The site on the flagellar protein FliS from Planctomycetaceae poses a mixed chemical problem. Its helices display leucine, isoleucine and phenylalanine close to arginines and acidic residues, so a binder has to cover nonpolar surface while accommodating the charges beside it. The binder here is a nanobody (VHH). All structures and binding effects described below come from prediction, and none from measurement.

The target sequence, possibly one domain of the protein: MSFAQQAYRRSTQTQWTRIDLLLALYAATERTLLAGAAAVEQNDLDQASAKAVHARKQLLAILEGVEPGPDGGADNIRRLLTFCHHCVNVNTSASWNDAARIIRTLKSAFEGVQDEARQLEAAGEIPSLDVTSRRAVVA

The starting nanobody: QVQLQESGGGLVQPGGSLRLSCAASGDISNILLMGWYRQSPGKQRELVATIFSNGTKIHVYSVKGRFTISRENAKNAWYLQMNSLKPEDTGVYYCHAEFRGSDDSWGQGTQVTVSS

Modelled complex:
């Protein structure tokens, strides 16, 4: 592997922030919830059960990634994720779709954070040499 | 079928304020979420703020601290209070609602222009 290839890989990896990983998880969770809705609609019980297991793991992973904040926003997100778990347990096509719509909306709300963090870095407002402070930027 | 009607858009200077209103006609007892989207020139429609049926409010970071979404249950209405407006807030603002087990509803849009 050349120095240029190694520099590209390191540069690509350093562009992944905690928010980028969270957005990818939201997107995957939305897809799983939509697939669960489709499986129930088709009366495919095996597929619906497999998607329910996957969705619950994804929802838990999102929940574990939510950090407390001063404005109570984390508690609000926890309440929405609890509702999504309930929707999966109700296990109707409509309830799966309701959960998917909530996850899509949360994903949309966090997409603006991703753009702002990149803009701050480009403007030099984020100390790039102080890489250990990435937590403060993502929060 | 629920119909949504926006009002309150207009021309305002940077630093100014506007209050957008959305009135829903029809039965909203099955509402899952309600909120506001905007579309800036040359861009796709993007979320601004949402209230979920359980009362949870979400604002995108670009407007957090400047915009406040609120709901008035007695009037089947929700509002977007927009303070400290910036030129980048210019766009068409759409009222939006989603209902449990049903399709979503959109208003026709109201223009907000922030220019000196």
């Amino acid at each position: 592997m050349s120095f240029a290839q190694q520099a590209y890989r390191r540069s690509t990896q350093t562009q992944w922030t905690r928010i980028d990983l969270l957005l990818a998880l939201y997107a995957a969770t939305e897809r799983t919830l939509l697939a669960g809705a489709a499986a129930v609609e088709q009366n495919d019980l095996d597929q619906a059960s497999a998607k329910a297991v996957h969705a619950r793991k994804q929802l838990l992973a999102i929940l574990e990634g939510v950090e407390p904040g001063p404005d109570g926003g984390a508690d609000n997100i926890r309440r929405l994720l609890t509702f999504c778990h309930h929707c999966v347990n109700v296990n109707t096509s409509a309830s799966w779709n309701d959960a998917a719509r909530i996850i899509r909306t949360l994903k949309s709300a966090f997409e603006g954070v991703q753009d702002e963090a990149r803009q701050l870095e480009a403007a030099g407002e984020i100390p790039s040499l102080d890489v250990t402070s990435r937590r403060a930027v993502v929060a | 079928q629920v119909q949504l009607q926006e009002s309150g858009g207009g021309l305002v200077q940077p630093g100014g304020s506007l209050r957008l209103s959305c009135a829903a006609s029809g039965d909203i007892s099955n509402i899952l979420l309600m909120g506001w989207y905007r579309q800036s020139p040359g861009k796709q429609r993007e979320l601004v703020a949402t209230i979920f049926s359980n009362g949870t409010k979400i604002h995108v970071y670009s407007v957090k601290g400047r915009f406040t979404i609120s709901r008035e249950n007695a009037k089947n209405a929700w509002y977007l209070q927009m303070n400290s407006l910036k030129p980048e807030d210019t766009g068409v603002y759409y009222c939006h609602a989603e209902f449990r087990g049903s399709d979503d509803s959109w208003g026709q849009g109201t223009q907000v222009t922030v220019s000196s």

Numbering runs sequentially along each chain and follows no antibody scheme. Mutations are always in the binder, and each variant is built on and compared with the incumbent, the best design so far.

The first variant changes E to R at position 98 and S to Q at position 102, both in CDR3. Binder E98 forms salt bridges with target R101 and R104, and binder S102 makes a backbone hydrogen bond to target R101. Predicted binding is essentially unchanged, and the incumbent stays. The new arginine lies against target R101 despite their like charges, and the glutamine finds no steady partner. The pose shifts and brings binder I58 onto target L80, which may offset the lost salt bridges.

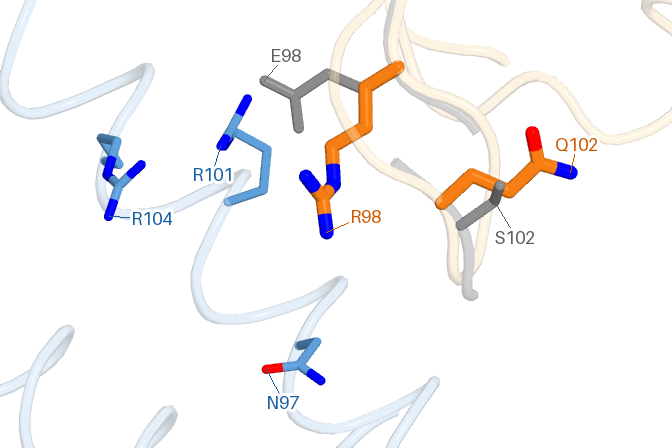
E to R at position 98 and S to Q at position 102, with old side chains in gray, new ones in orange and target N97, R101 and R104 in blue. These views use one predicted model apiece and draw its polar contacts as dashes; the text counts only contacts that most of the models share.

The next variant combines F to Y at position 52 and K to R at position 57 in CDR2 with F to N at position 99 and G to R at position 101 in CDR3. Binder F52 rests on target L80, I102 and T105, while K57 has no steady contact. The backbones of binder F99 and G101 hydrogen-bond to target R101 and D98, respectively. This variant underperforms badly in silico. It yields no reliable pose, and the loss cannot be assigned to any one mutation.

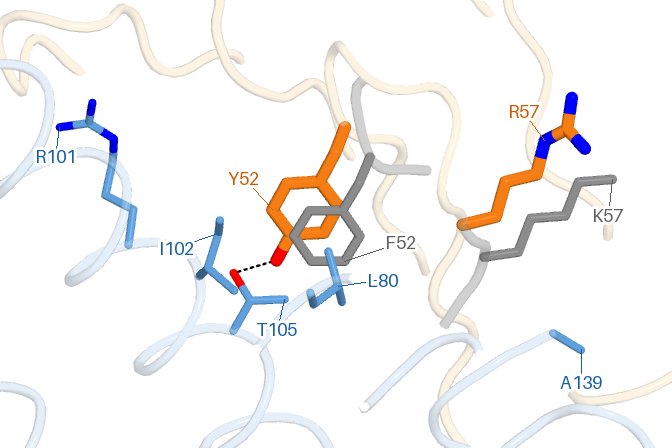
F to Y at position 52 and K to R at position 57, with target L80, R101, I102, T105 and A139.

F to L at position 52, on its own, replaces the ring that lies across target L80, I102 and T105. Predicted binding is sharply reduced. The complex again cannot be placed with confidence. Leucine is still hydrophobic, so the size or flat shape of the ring probably matters here.

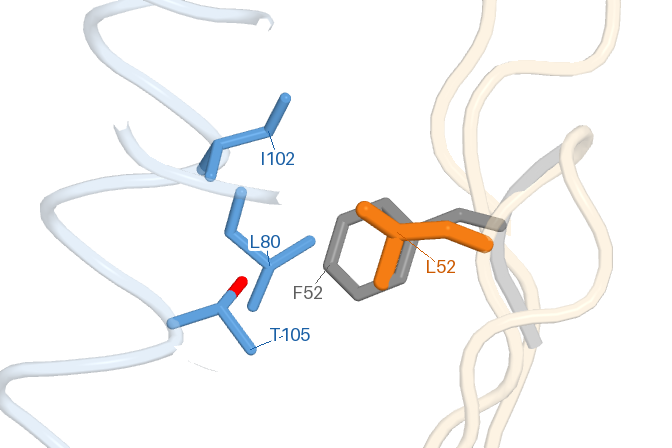
F to L at position 52, with target L80, I102 and T105.

In CDR1, L to I at position 33 alters a residue that only grazes target T105. The variant comes out ahead in the prediction and becomes the incumbent. Binder I33 sits against target R101 and I102. Moving the branch closer to the backbone seems to fit the same nonpolar volume more snugly against the helix.

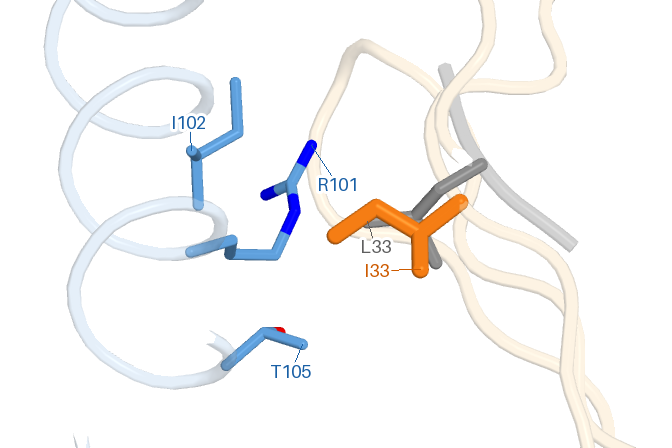
L to I at position 33, with target R101, I102 and T105.

S to G at position 102 and D to G at position 103 remove two CDR3 side chains. In the incumbent, the serine brushes target R101 and the aspartate has no steady contact. Predicted binding is improved, and both mutations are carried forward. Binder G102 lightly touches target D98 and R101, G103 lightly touches target R101, and binder R100 leaves target D98. These contacts do not explain the gain, though glycines may let the loop bend more easily.

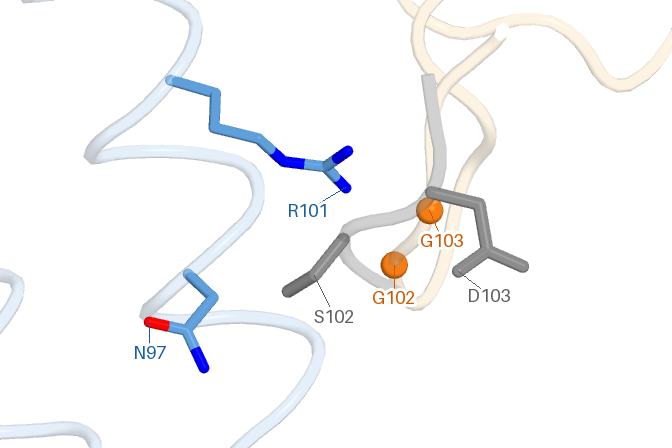
S to G at position 102 and D to G at position 103, with target N97 and R101.

H to F at position 59 in CDR2 is paired with G to D at position 101. The histidine contacts target A139, and the glycine backbone hydrogen-bonds to target D98. The result is a much poorer predicted binder. F59 keeps the alanine contact, but the new aspartate loses the hydrogen bond and only skims target R101. Binder R100 gains a salt bridge with target D98, while binder L32 loses target F83 and I102, and binder Y61 loses target V113. A side chain at position 101 may disturb the loop, although neither mutation is isolated.

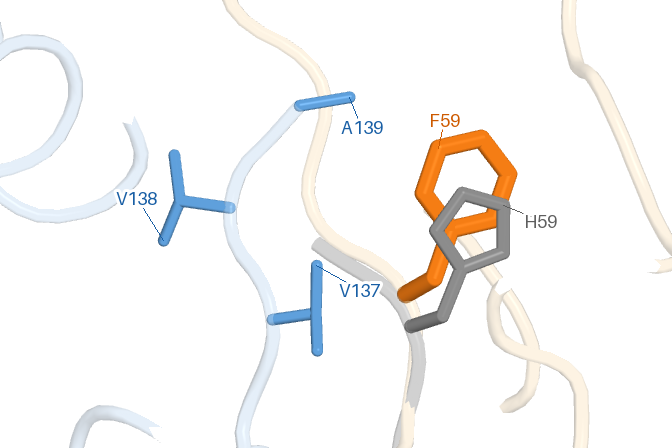
H to F at position 59, with target V137, V138 and A139.

F to M at position 52 puts a flexible chain in place of the ring on target L80, I102 and T105. The mutation is predicted to be harmful. Methionine reaches the same residues, so the difference presumably lies in how fully and rigidly each side chain covers them.

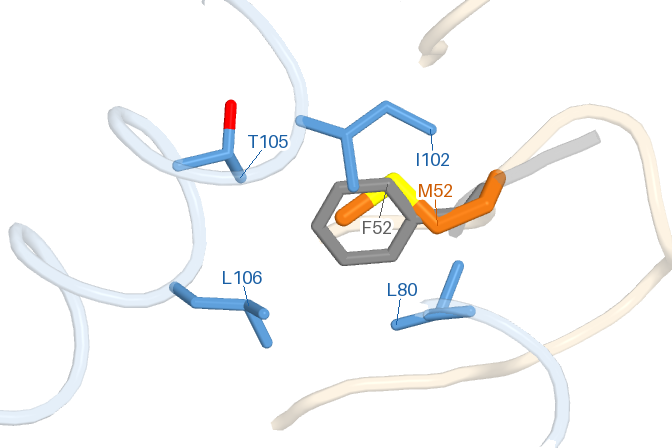
F to M at position 52, with target L80, I102, T105 and L106.

Another variant rewrites CDR3 with F to L at position 99, R to Y at position 100, G to K at position 101 and G to L at position 103. Binder F99 and G101 make backbone hydrogen bonds to target R101 and D98, binder R100 leans on target F83, and G103 grazes target R101. It falls far behind in the prediction. No dependable pose emerges. Replacing glycines with bulky residues could crowd the loop, but the individual effects are unknown.

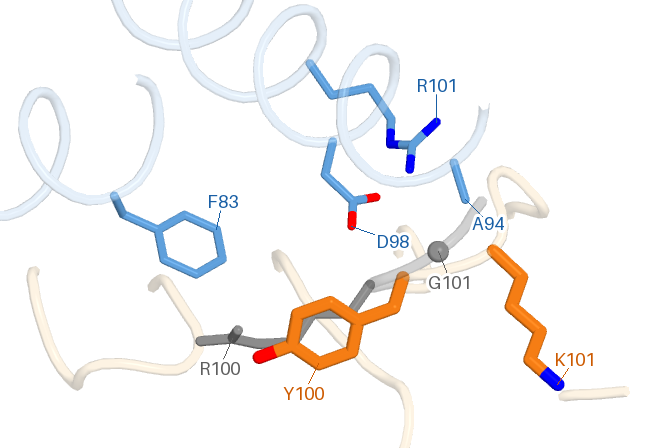
R to Y at position 100 and G to K at position 101, with target F83, A94, D98 and R101.

I to H at position 58 in CDR2 comes with E to D at position 98. The isoleucine contacts target L106, and the glutamate pairs with target R101 and R104. Predicted binding drops steeply. The histidine meets target A109 instead, the aspartate touches target R101 without a salt bridge, and binder Y61 loses target V113 and E116. Aspartate may be too short to reach the charges, but the more polar residue at position 58 could also be responsible.

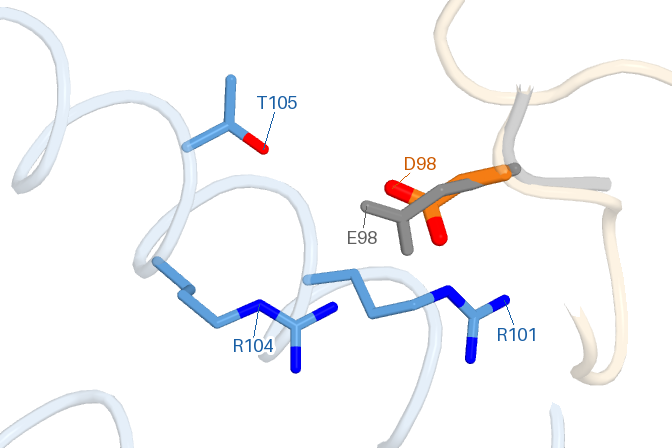
E to D at position 98, with target R101, R104 and T105.

T to R at position 56 lengthens a CDR2 residue that sits on target N76 and L80. The variant underperforms in silico. The arginine keeps those contacts and adds a salt bridge to target D75 and a hydrogen bond to target N76. However, it also lies against the like charge of target R79, and binder Y61 loses target E116. Repulsion plausibly outweighs the new polar bonds.

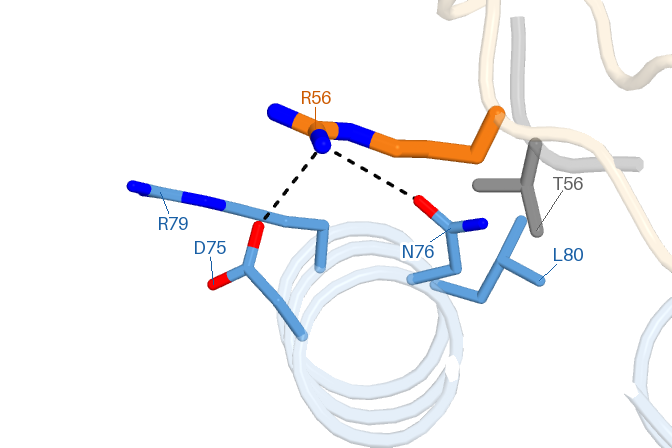
T to R at position 56, with target D75, N76, R79 and L80.

L to I at position 32 reshapes a CDR1 side chain that touches target F83, D98 and I102. This makes a poorer predicted binder. The isoleucine retains only target D98, suggesting that leucine's more distant branch is what reaches the hydrophobic residues. The swap that is favored at position 33 does not transfer to its neighbor.

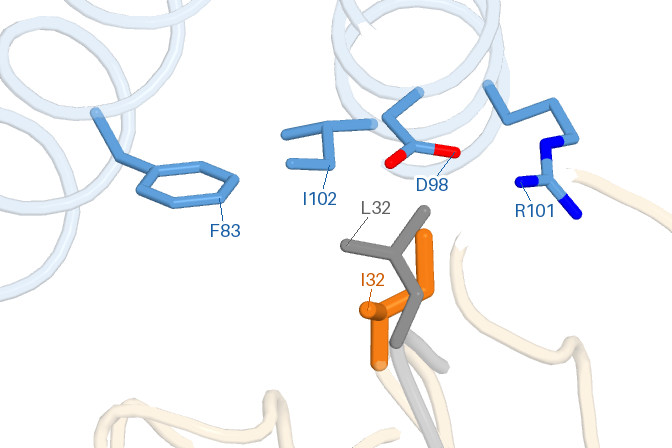
L to I at position 32, with target F83, D98, R101 and I102.

I to N at position 58 exchanges the side chain next to target L106 for a polar one of similar size. It is predicted to be very harmful. The asparagine makes only glancing contact with target L106 and A109, and binder I33 loses target I102. An amide is likely a poor match for this nonpolar surface.

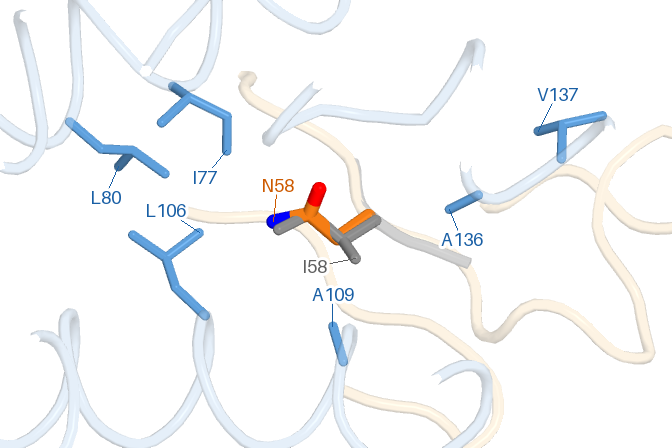
I to N at position 58, with target I77, L80, L106, A109, A136 and V137.

Mutations in all three CDRs follow: M to L at position 34, N to Q at position 54, T to V at position 56 and R to K at position 100. Binder M34 has no steady contact, N54 brushes target R79 and L80, T56 sits on target N76 and L80, and R100 leans on target F83. The variant outperforms the incumbent in silico, and all four mutations are kept. Binder Q54 makes a backbone hydrogen bond to target R79 and lies against target L80 and F83, while V56 covers target N76, R79 and L80. Binder L34 stays out of steady contact, and K100 only grazes target D98 and R101. Closer CDR2 packing is a reasonable explanation, but no single mutation can be credited.

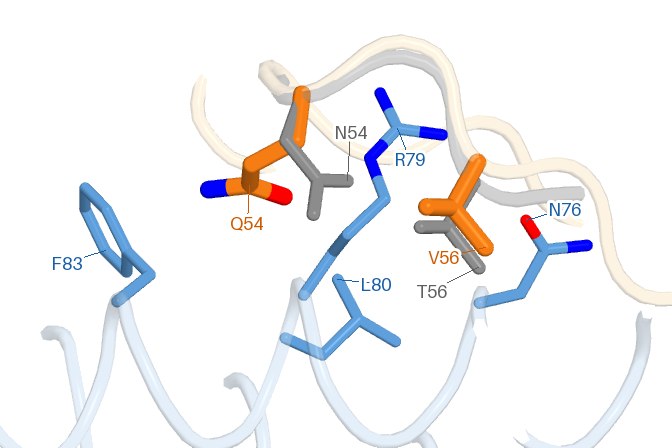
T to V at position 56 and N to Q at position 54, with target N76, R79, L80 and F83.

E to P at position 98 removes the acid that pairs with target R101 and R104. Predicted binding is greatly reduced. Proline touches target R101 without a salt bridge, and binder L32, I33 and Q54 lose target R101, T105 and F83, respectively. Since the earlier arginine variant holds level without those bridges, charge may be only part of the cause, with proline's constrained backbone adding to it.

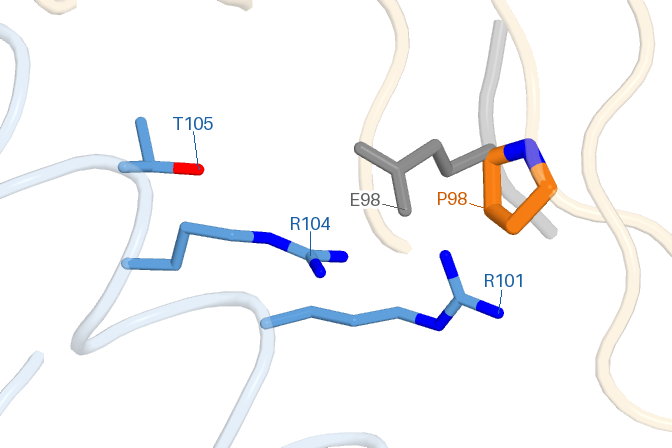
E to P at position 98, with target R101, R104 and T105.

L to E at position 32 is combined with I to Y at position 58. The leucine nestles among target F83, D98, R101 and I102, and the isoleucine now lightly touches target I77, L80, L106 and A109. The pair comes out far behind in the prediction. The nanobody takes a different pose, with the glutamate on target L60 and the tyrosine on target R79 and T82. Either a buried charge or a bulky ring could disfavor the original arrangement.

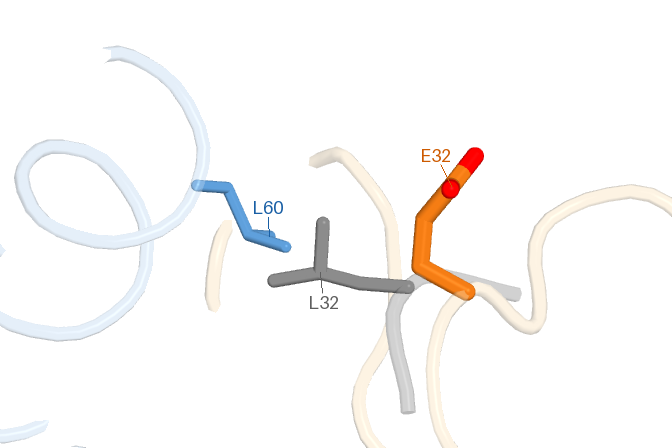
L to E at position 32, with target L60 and the old binder laid onto the new pose.

L to I at position 32 returns on the current incumbent, where the leucine contacts target F83, D98, R101 and I102. Predicted binding is reduced. Again only target D98 remains, and binder V60 and Y61 also lose target A109 and V113. The repeat supports a preference for leucine's shape.

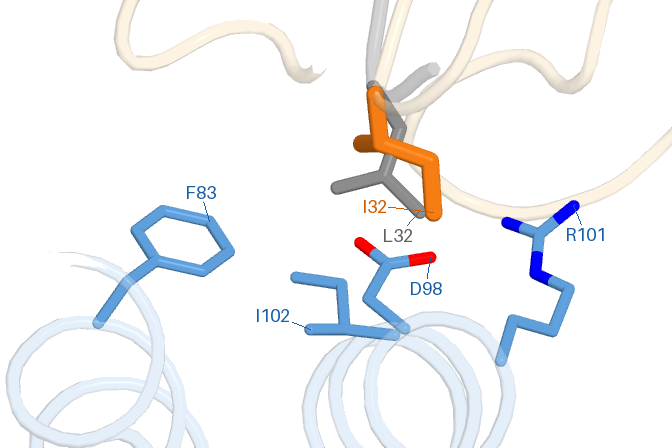
L to I at position 32, with target F83, D98, R101 and I102.

L to V at position 32 is made together with F to I at position 52. The leucine contacts target F83, D98, R101 and I102, and the ring covers target L80, I102, T105 and L106. This is a far poorer predicted binder. The pose shifts, placing the valine on target L60 and the isoleucine on target L63 and R78. Binder I33 loses target I102 and T105, and Q54 loses its hydrogen bond to target R79. The smaller side chains probably leave the center of the interface underfilled.

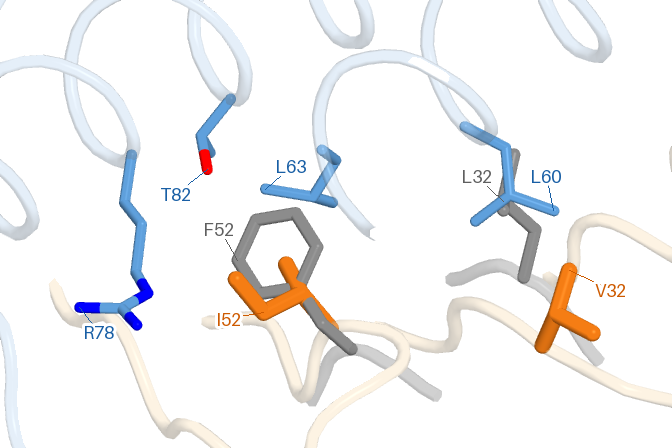
F to I at position 52 and L to V at position 32, with target L60, L63, R78 and T82 and the old binder laid onto the new pose.

The best design overall carries I33, L34, Q54, V56, K100, G102 and G103. It far outperforms the starting nanobody in silico, and its interface is predicted with confidence.

Its sequence: QVQLQESGGGLVQPGGSLRLSCAASGDISNILILGWYRQSPGKQRELVATIFSQGVKIHVYSVKGRFTISRENAKNAWYLQMNSLKPEDTGVYYCHAEFKGGGDSWGQGTQVTVSS

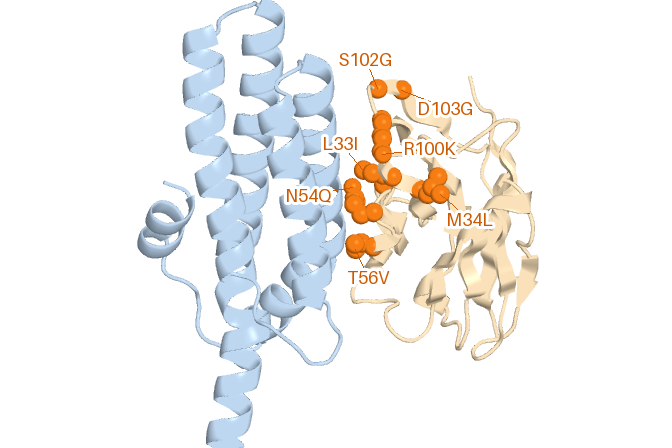
The whole final complex, with the target in pale blue, the binder in pale orange and side chains that differ from the start as orange spheres.

Against this target, the predictions favor well-fitted hydrophobic side chains over the patch formed by target L80, F83, I102, T105 and L106. In the binder, that means phenylalanine at position 52, leucine at 32 and isoleucine at 33 and 58. Uncharged Q54 and V56 suit the edge around target R79, though their support comes only from a combined variant. The binder's framework extends the interface, with L47, V60 and Y61 along the stretch from target S108 to E116, and K64 paired with target D71.

In CDR3, the favored arrangement has binder E98 facing target R101 and R104, with backbone hydrogen bonds from binder F99 and G103 to target R101 and from binder G101 to target D98. Glycines at binder positions 101 to 103 appear to suit this close approach. The predictions argue against replacing the ring at binder position 52, early branching at 32, a polar residue at 58, arginine at 56 and proline at 98.